A nanobody against ribosomal protein bS20

The target is the small ribosomal subunit protein bS20 from Planctomycetota, and the binder is a 124-residue nanobody. Each chain is numbered sequentially, without an antibody numbering scheme.

Target sequence: MPNSNSATKRLRQNVTRRDRNRAVKSDLRTQLRKVHAAVAAGDVATAEAEFIVVAKKLDQAGSSKIMHRNTASRTKSRLQKAIKAVKQKAAQ

Starting design: QVQLQESGGGLVQAGGSLRLSCAASGRGFSLYDMGWFRQAPGKEREFVAAVNGNGGSTYYADSVKGRFTISRDNAKNTVFLQMNSLKPEDTAVYYCAGWGLLQPIGDEDSALYWGKGTQVTVSS

In silico complex, binder last:
């Protein structure tokens, strides 16, 4: 009977990991909404501040393989480009 | 606060064409994937078409493939739906929708913004 505990432990670990990954993705979507709103409003200061937070979270998700690294990198690049465009228009 | 405003709806005979437009307020339009849903009386709202933020990928419901074309103009903050070969079954209120980054495009429950809708009526 000794190996039945290993199978049960692995099942519990998989459920816990899935719940943690879902929470990370949900938190990412919440943080992205803040950046979207700031960009839409033309609020450069808020957009830059919130981008720093979401960029760190995107890097962490890519490193932990919750998300593919290319997806995290492309998401950051799109946000940086959009914030730069808003900043350039505000300076004009 | 992004606001979406549809236009271009109306009455048209079967076989005819209409072009719907959806204008978005605010900046950062290229960050949003954009699309269209429709709702006929007494029916659930259904996906029609979507286009990703850079315009490179388009998606269509099977019922409209080959007849409808979605496009966008990021300089004008506008997404379009060209509807050709219209059928009475296309009669519905058409809604514009927008999705943010990392949202599944075309998923009704995760859309961030909705327009008020425009009526399309196709008479036989």
């Amino acid at each position: 009977m000794p190996n039945s505990n290993s199978a049960t432990k692995r099942l519990r670990q998989n459920v816990t990991r899935r719940d943690r990954n879902r929470a990370v993705k949900s938190d990412l979507r919440t943080q992205l909404r803040k950046v979207h709103a700031a960009v839409a409003a033309g609020d450069v200061a808020t957009a830059e501040a919130e981008f720093i937070v979401v960029a760190k979270k995107l890097d962490q998700a890519g490193s932990s393989k919750i998300m593919h690294r290319n997806t995290a990198s492309r998401t950051k690049s799109r946000l940086q480009k959009a914030i730069k465009a808003v900043k350039q228009k505000a300076a004009q | 606060q992004v606001q979406l405003q549809e236009s271009g709806g109306g009455l048209v005979q079967a076989g005819g064409s209409l072009r719907l437009s959806c204008a978005a307020s605010g900046r950062g339009f290229s960050l949003y994937d954009m699309g269209w849903f429709r709702q006929a009386p007494g029916k659930e709202r259904e996906f029609v078409a979507a286009v990703n933020g850079n315009g490179g990928s388009t998606y269509y419901a099977d019922s409209v493939k080959g007849r409808f074309t979605i496009s966008r103009d990021n300089a004008k903050n506008t997404v379009f739906l060209q509807m050709n070969s219209l059928k009475p079954e296309d009669t519905a209120v058409y809604y514009c929708a927008g999705w943010g980054l990392l949202q599944p495009i075309g998923d009704e429950d995760s859309a961030l913004y909705w327009g008020k809708g425009t009526q399309v009526t196709v008479s036989s």

The starting design rests two loops against a largely helical surface. In CDR1, Leu31 lies against the target's His36, Arg78, Leu79 and Ala82, and Tyr32 also meets His36. The binder's Arg27 forms a main-chain hydrogen bond with the target's Ala40 and touches Gly42 and Val86, while the backbone of Ser30 bonds to the target's Arg78.

In CDR3, Leu101 sits among the target's Leu32, His36, Thr75, Arg78 and Leu79, with a backbone hydrogen bond to His36. The binder's Leu102 covers the target's Leu32 and Met67 and bonds through its backbone to Arg29, and Leu112 leans on the target's Arg33.

Every structure and binding verdict here comes from computation rather than experiment. Each step makes substitutions in the current lead, the best design so far, and is judged against it.

1. The variant with R27Q, L31I, L101N and L112S is assessed, and the predicted verdict is strongly detrimental. No reliable binding mode emerges, so the starting design remains the current lead. All the replaced residues touched the target, and two nonpolar leucines become polar. Loss of hydrophobic surface is a plausible cause, but the blame cannot be apportioned.

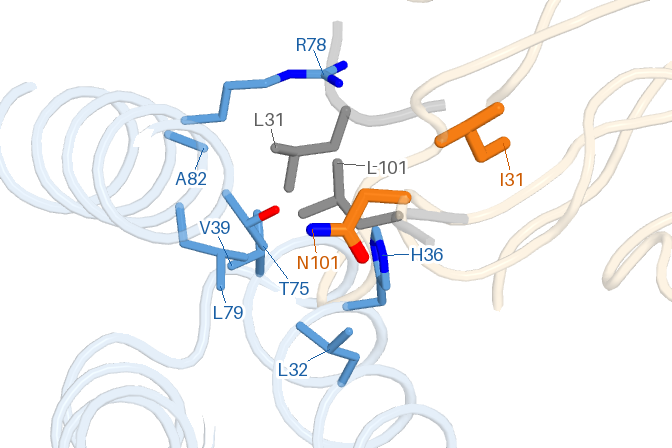
L101N and L31I, laid onto the earlier design's pose near the target's Leu32, His36, Arg78 and Leu79, with old side chains gray, new ones orange and target residues blue. Throughout, dashed lines are the polar contacts of just the one model drawn; the text counts only contacts that most of the models share.

2. The binder bearing L31I alone is predicted to engage the target far less tightly than the current lead does. Leu31 fitted against the target's His36, Arg78, Leu79 and Ala82, whereas the isoleucine variant cannot be placed with confidence. These side chains are equal in size, but isoleucine branches nearer the backbone, which suggests that shape matters here.

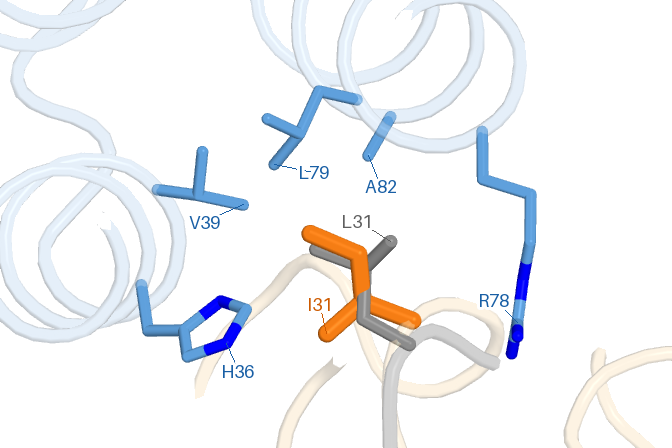
L31I with the target's His36, Val39, Arg78, Leu79 and Ala82.

3. Under Q103D, interaction with the target is expected to be favoured. The CDR3 glutamine only grazed the target's Arg29, while aspartate forms salt bridges with both Arg29 and Arg33. These arginines lie a helical turn apart, and a carboxylate probably benefits from their shared positive charge. The variant becomes the current lead.

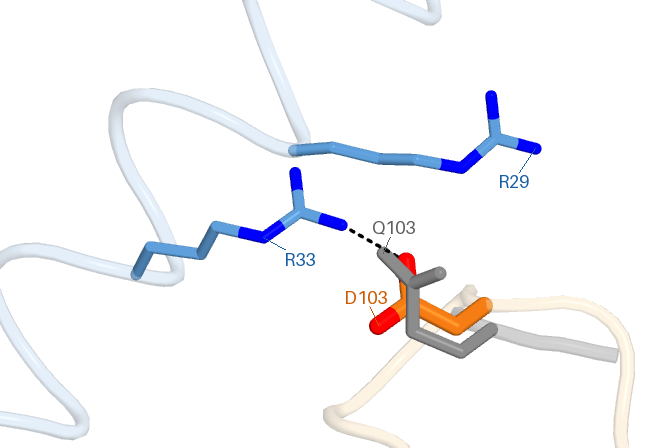
Q103D with the target's Arg29 and Arg33.

4. For L101F, the computed verdict is strongly detrimental. The leucine occupied the space among the target's Leu32, His36, Thr75, Arg78 and Leu79, and the phenylalanine variant finds no dependable placement. A rigid ring may be too bulky for so enclosed a position. Leucine stays.

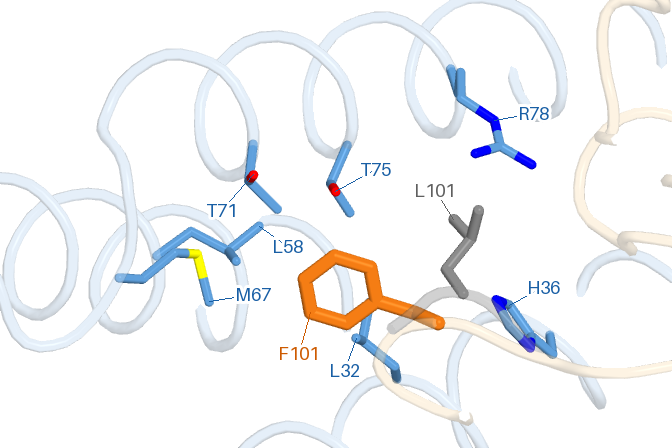
L101F with target residues including Leu32, His36, Met67, Thr75 and Arg78.

5. The binder bearing R27W, Y32Q, L102N and L112D is predicted to bind far less tightly than the current lead, and is set aside. Its position on the target becomes uncertain. Polar groups replace the side chains that covered the target's His36, Leu32, Met67 and Arg33, and a bulky indole replaces the arginine beside Ala40. Any of these could contribute.

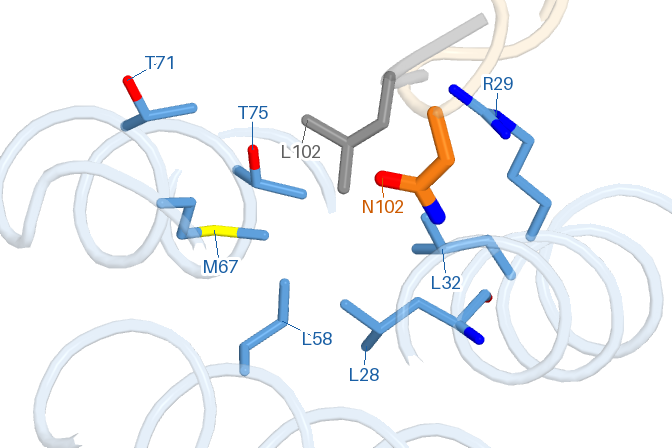
L102N, laid onto the earlier design's pose, with target residues including Arg29, Leu32 and Met67.

6. With S30E, Y32H, G100Q and P104V, interaction is expected to be strongly disfavoured. No credible complex is obtained, and none is kept. The binder's Ser30 and Tyr32 contacted the target's Arg78 and His36, while Gly100 and Pro104 only brushed His36 and Arg29. Glycine and proline strongly influence backbone geometry, so CDR3 may be reshaped, although no substitution is isolated.

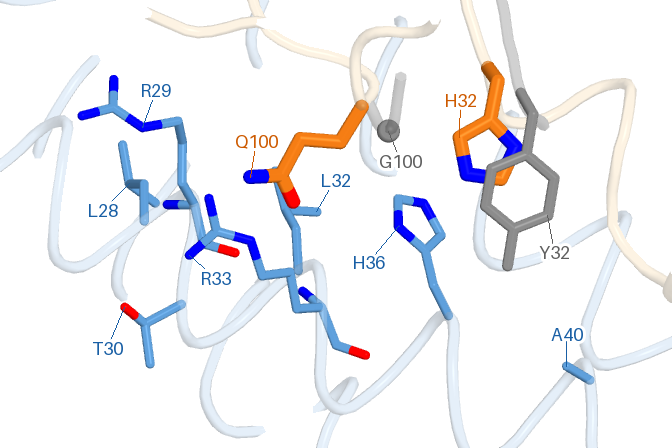
G100Q and Y32H with target residues including Arg29, Arg33, His36 and Ala40.

7. The combination of R27S, S30V, Y32F and S110T is predicted to be detrimental and is dropped. The binder's Ser27 keeps the main-chain bond to the target's Ala40 but loses the contacts that arginine made with Gly42 and Val86. Val30, Phe32 and Thr110 reproduce their predecessors' contacts, and Leu31 gains the target's Val39. Shortening residue 27 may be part of the cost.

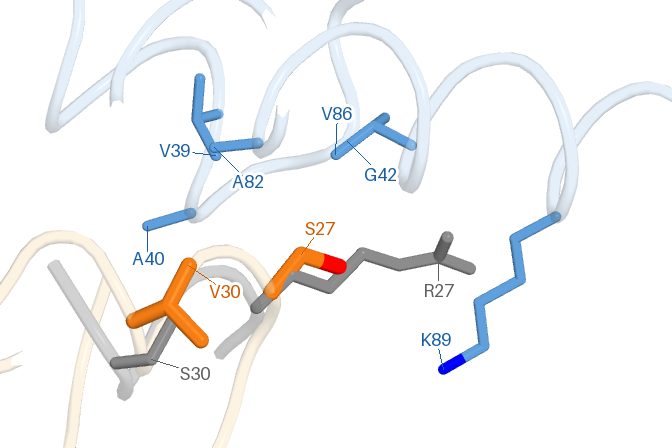
R27S and S30V with target residues including Ala40, Gly42, Ala82 and Val86.

8. The binder bearing G100Q alone is modelled as engaging less tightly than the current lead. Where glycine scarcely reached the target's His36, glutamine lies against Arg33 and His36 and hydrogen-bonds to the backbone of Arg29. The binder's Leu31 and Leu102 also gain the target's Val39 and Thr75, respectively. However, Arg27 loses its bond to the target's Ala40, and Asp103 its salt bridge to Arg33. The added side chain appears to disturb more than it contributes, so glycine stays.

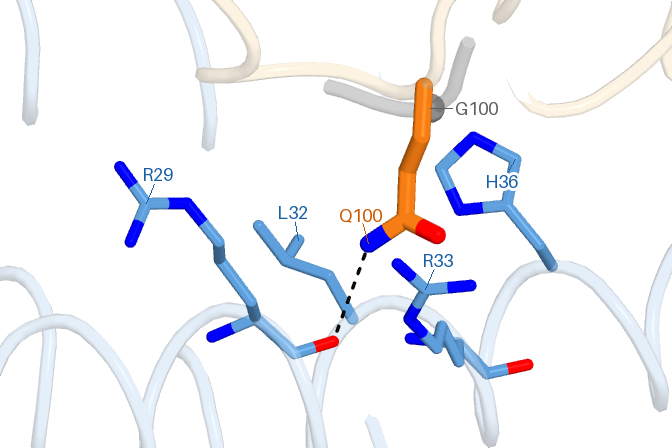
G100Q with the target's Arg29, Leu32, Arg33 and His36.

9. Under L31F, predicted interaction is strongly disfavoured. The leucine's fit against the target's His36, Arg78, Leu79 and Ala82 gives way to an unresolved binding mode. Together with L31I, this suggests that hydrophobicity alone is insufficient and that the site selects for leucine's contour. The current lead is unchanged.

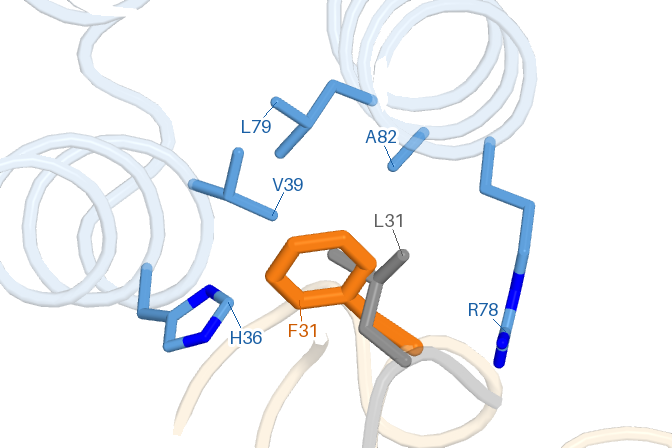
L31F with the target's His36, Val39, Arg78, Leu79 and Ala82.

10. R27K and L112I together receive a beneficial computed verdict. The binder's Lys27 keeps the main-chain bond to the target's Ala40 and the packing against Ala40, Gly42 and Val86, and Ile112 rests on Arg33 as leucine did. Both substitutions preserve the chemical character of their positions, and the unchanged contacts do not explain the gain. Both enter the current lead.

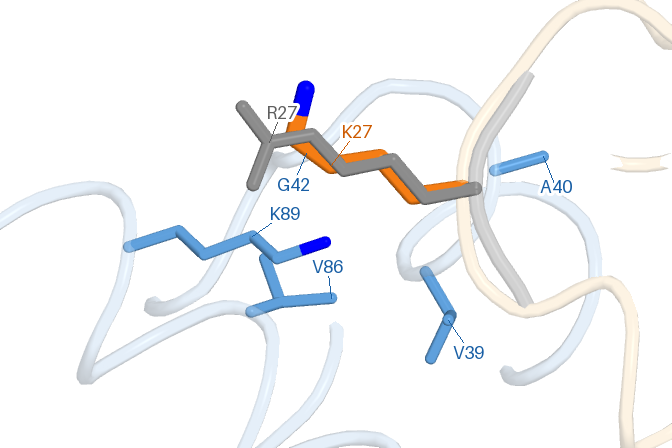
R27K with target residues including Val39, Ala40, Gly42 and Val86.

11. The binder bearing G26S, L31I, L101F and D103N is expected to engage far less tightly than the current lead, and is discarded. No trustworthy arrangement is found. L31I and L101F were each damaging alone, and asparagine lacks the charge that paired Asp103 with the target's Arg29 and Arg33. The effect of serine at position 26, on the fringe near the target's Ala40, cannot be separated.

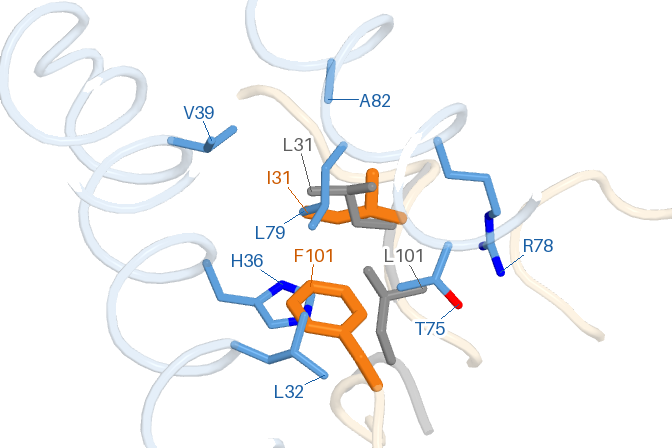
L101F and L31I, laid onto the earlier design's pose, with target residues including Leu32, His36, Arg78 and Leu79.

12. With K27Y, S30G, L102F and I112Y, interaction is predicted to be strongly disfavoured. The binder's Tyr27 newly reaches the target's Val39 and Lys89, and Phe102 adds Leu28 and Leu58. The backbone bonds from positions 27, 30 and 102 survive, and Tyr112 still meets the target's Arg33, but Leu101 loses Arg78. The larger rings may unsettle the central fit, though the contacts hardly account for so large a decline. None is retained.

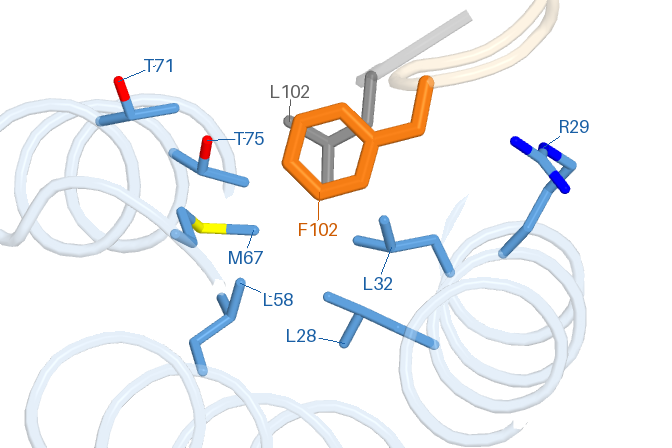
L102F with target residues including Leu28, Leu32, Leu58 and Met67.

13. Assessed alone, Y32F is detrimental in the prediction. Phenylalanine in CDR1 lies against the target's His36 just as tyrosine did. Only a hydroxyl group is removed, and the contacts offer no reason for the decline. The current lead keeps tyrosine.

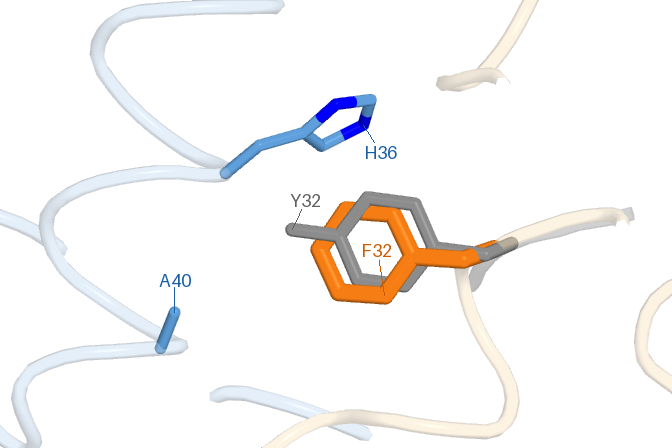
Y32F with the target's His36 and Ala40.

14. The binder bearing Y32F and N54S is predicted to engage less tightly than the current lead. Phe32 again meets the target's His36, while serine in CDR2 gives up the faint contact that asparagine made with the target's Arg78. Since Y32F alone is already unfavourable, N54S need not be responsible. Neither is carried forward.

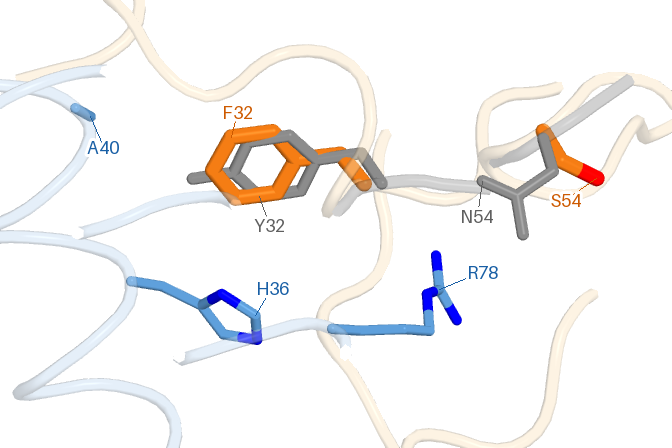
Y32F and N54S with the target's His36, Ala40 and Arg78.

15. Under G26M and L31W, interaction is expected to be strongly disfavoured. The variant has no well-defined placement and is rejected. Tryptophan is much larger than the leucine it replaces beside the target's Arg78 and Ala82, and the result fits the apparent shape preference there. Methionine, replacing a glycine that skimmed the target's Ala40, is not tested separately.

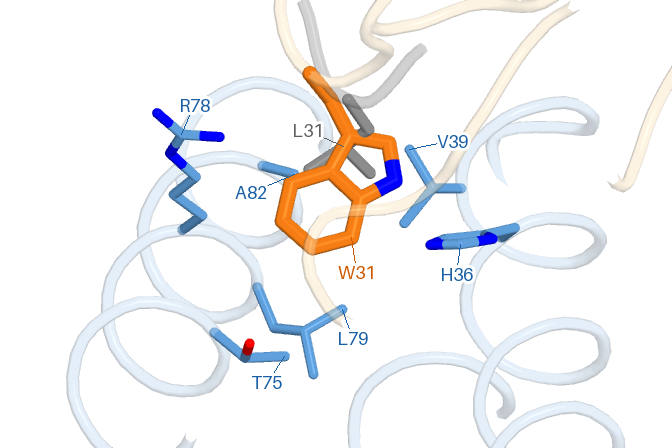
L31W with target residues including His36, Arg78, Leu79 and Ala82.

16. L101F is assessed again, now alongside Lys27 and Ile112, and the computed verdict is strongly detrimental. As in step 4, the leucine's contacts between the target's Leu32 and Leu79 give way to an uncertain complex. The repetition supports a steric limit at this position, and leucine remains.

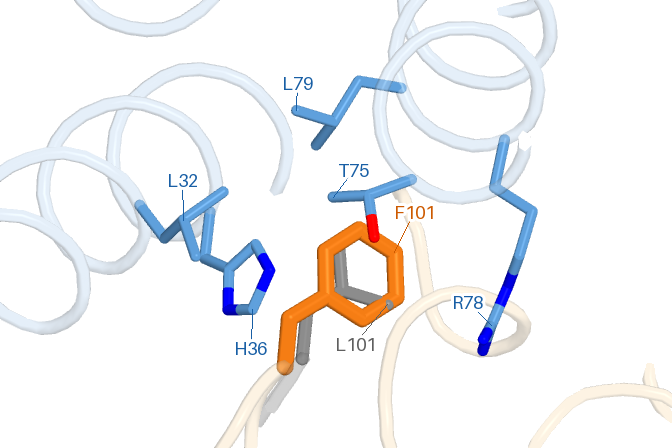
L101F with the target's Leu32, His36, Thr75, Arg78 and Leu79.

17. The binder bearing G26I, G28A, Y32F and Y113F is predicted to engage far more tightly than the current lead, and replaces it. The binder's Ile26, Phe32, Phe113 and framework Val2 all newly pack against the target's Ala40. Ala28 lightly touches the target's Val39, Ala82 and Val86, and Ile112 gains His36. In exchange, Lys27 loses the target's Val86, Ser30 its bond to Arg78, and Leu31 its contact with His36. A nonpolar cluster enclosing the small methyl group of Ala40 probably outweighs these losses. The gain belongs to the combination, since Y32F alone was unfavourable.

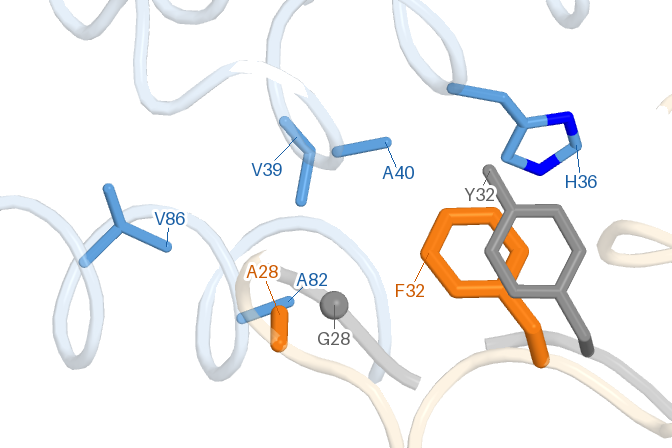
Y32F and G28A with the target's His36, Val39, Ala40, Ala82 and Val86.

18. With I26V and F32L, predicted interaction is strongly disfavoured, and the current lead stands. Ile26 covered the target's Ala40, and Phe32 spanned His36 and Ala40, but the variant cannot be positioned reliably. Both replacements are smaller and may leave the cluster underfilled, although their separate effects are unknown.

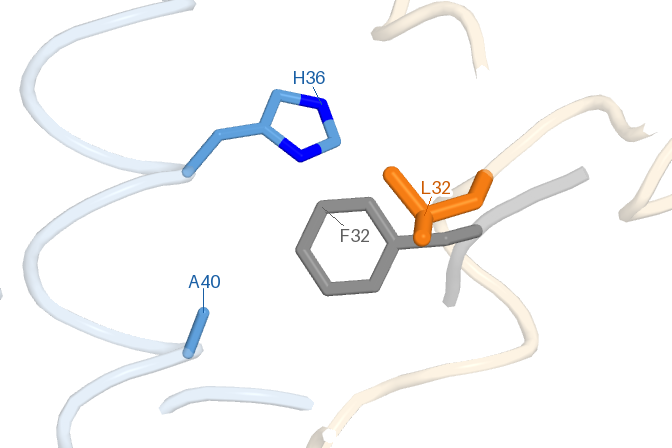
F32L with the target's His36 and Ala40.

The best design overall is that of step 17, which carries G26I, R27K, G28A, Y32F, Q103D, L112I and Y113F. Its interface is modelled with confidence, and its predicted binding is far better than that of the starting design.

Final design: QVQLQESGGGLVQAGGSLRLSCAASIKAFSLFDMGWFRQAPGKEREFVAAVNGNGGSTYYADSVKGRFTISRDNAKNTVFLQMNSLKPEDTAVYYCAGWGLLDPIGDEDSAIFWGKGTQVTVSS

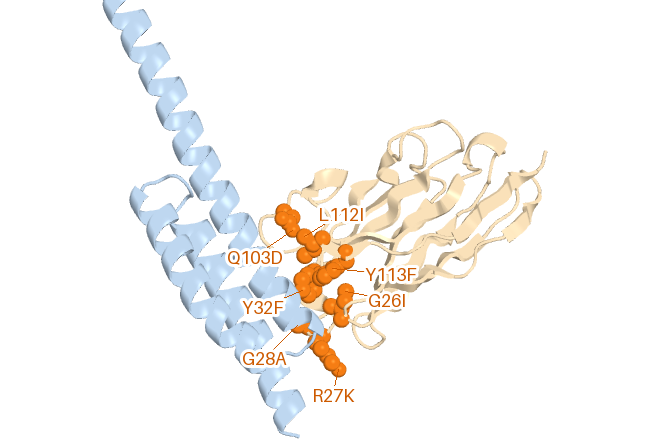
The whole final complex, with the target pale blue, the binder pale orange and side chains that differ from the start as orange spheres.

The predictions favour a binder anchored by leucines at positions 31 and 101. In the final model, Leu31 meets the target's Arg78 and Ala82, while Leu101 meets Thr75, Arg78 and Leu79 and bonds through its backbone to His36. Beside them, the binder's Leu102 covers the target's Leu32, Met67 and Thr75.

Around the target's Ala40, the predictions favour a well-filled nonpolar cluster of the binder's Val2, Ile26, Phe32 and Phe113, with Lys27 supplying a main-chain hydrogen bond. Toward the target's arginines, they favour aspartate at position 103, finally paired with Arg29, and an aliphatic side chain at position 112 against Arg33 and His36.

They disfavour isoleucine or aromatic rings at position 31, phenylalanine at 101, glutamine in place of Gly100, and shrinking residues 26 and 32 together. Phe32 is favoured only in company with the other substitutions of step 17, and additional contacts count for little when established ones are disturbed.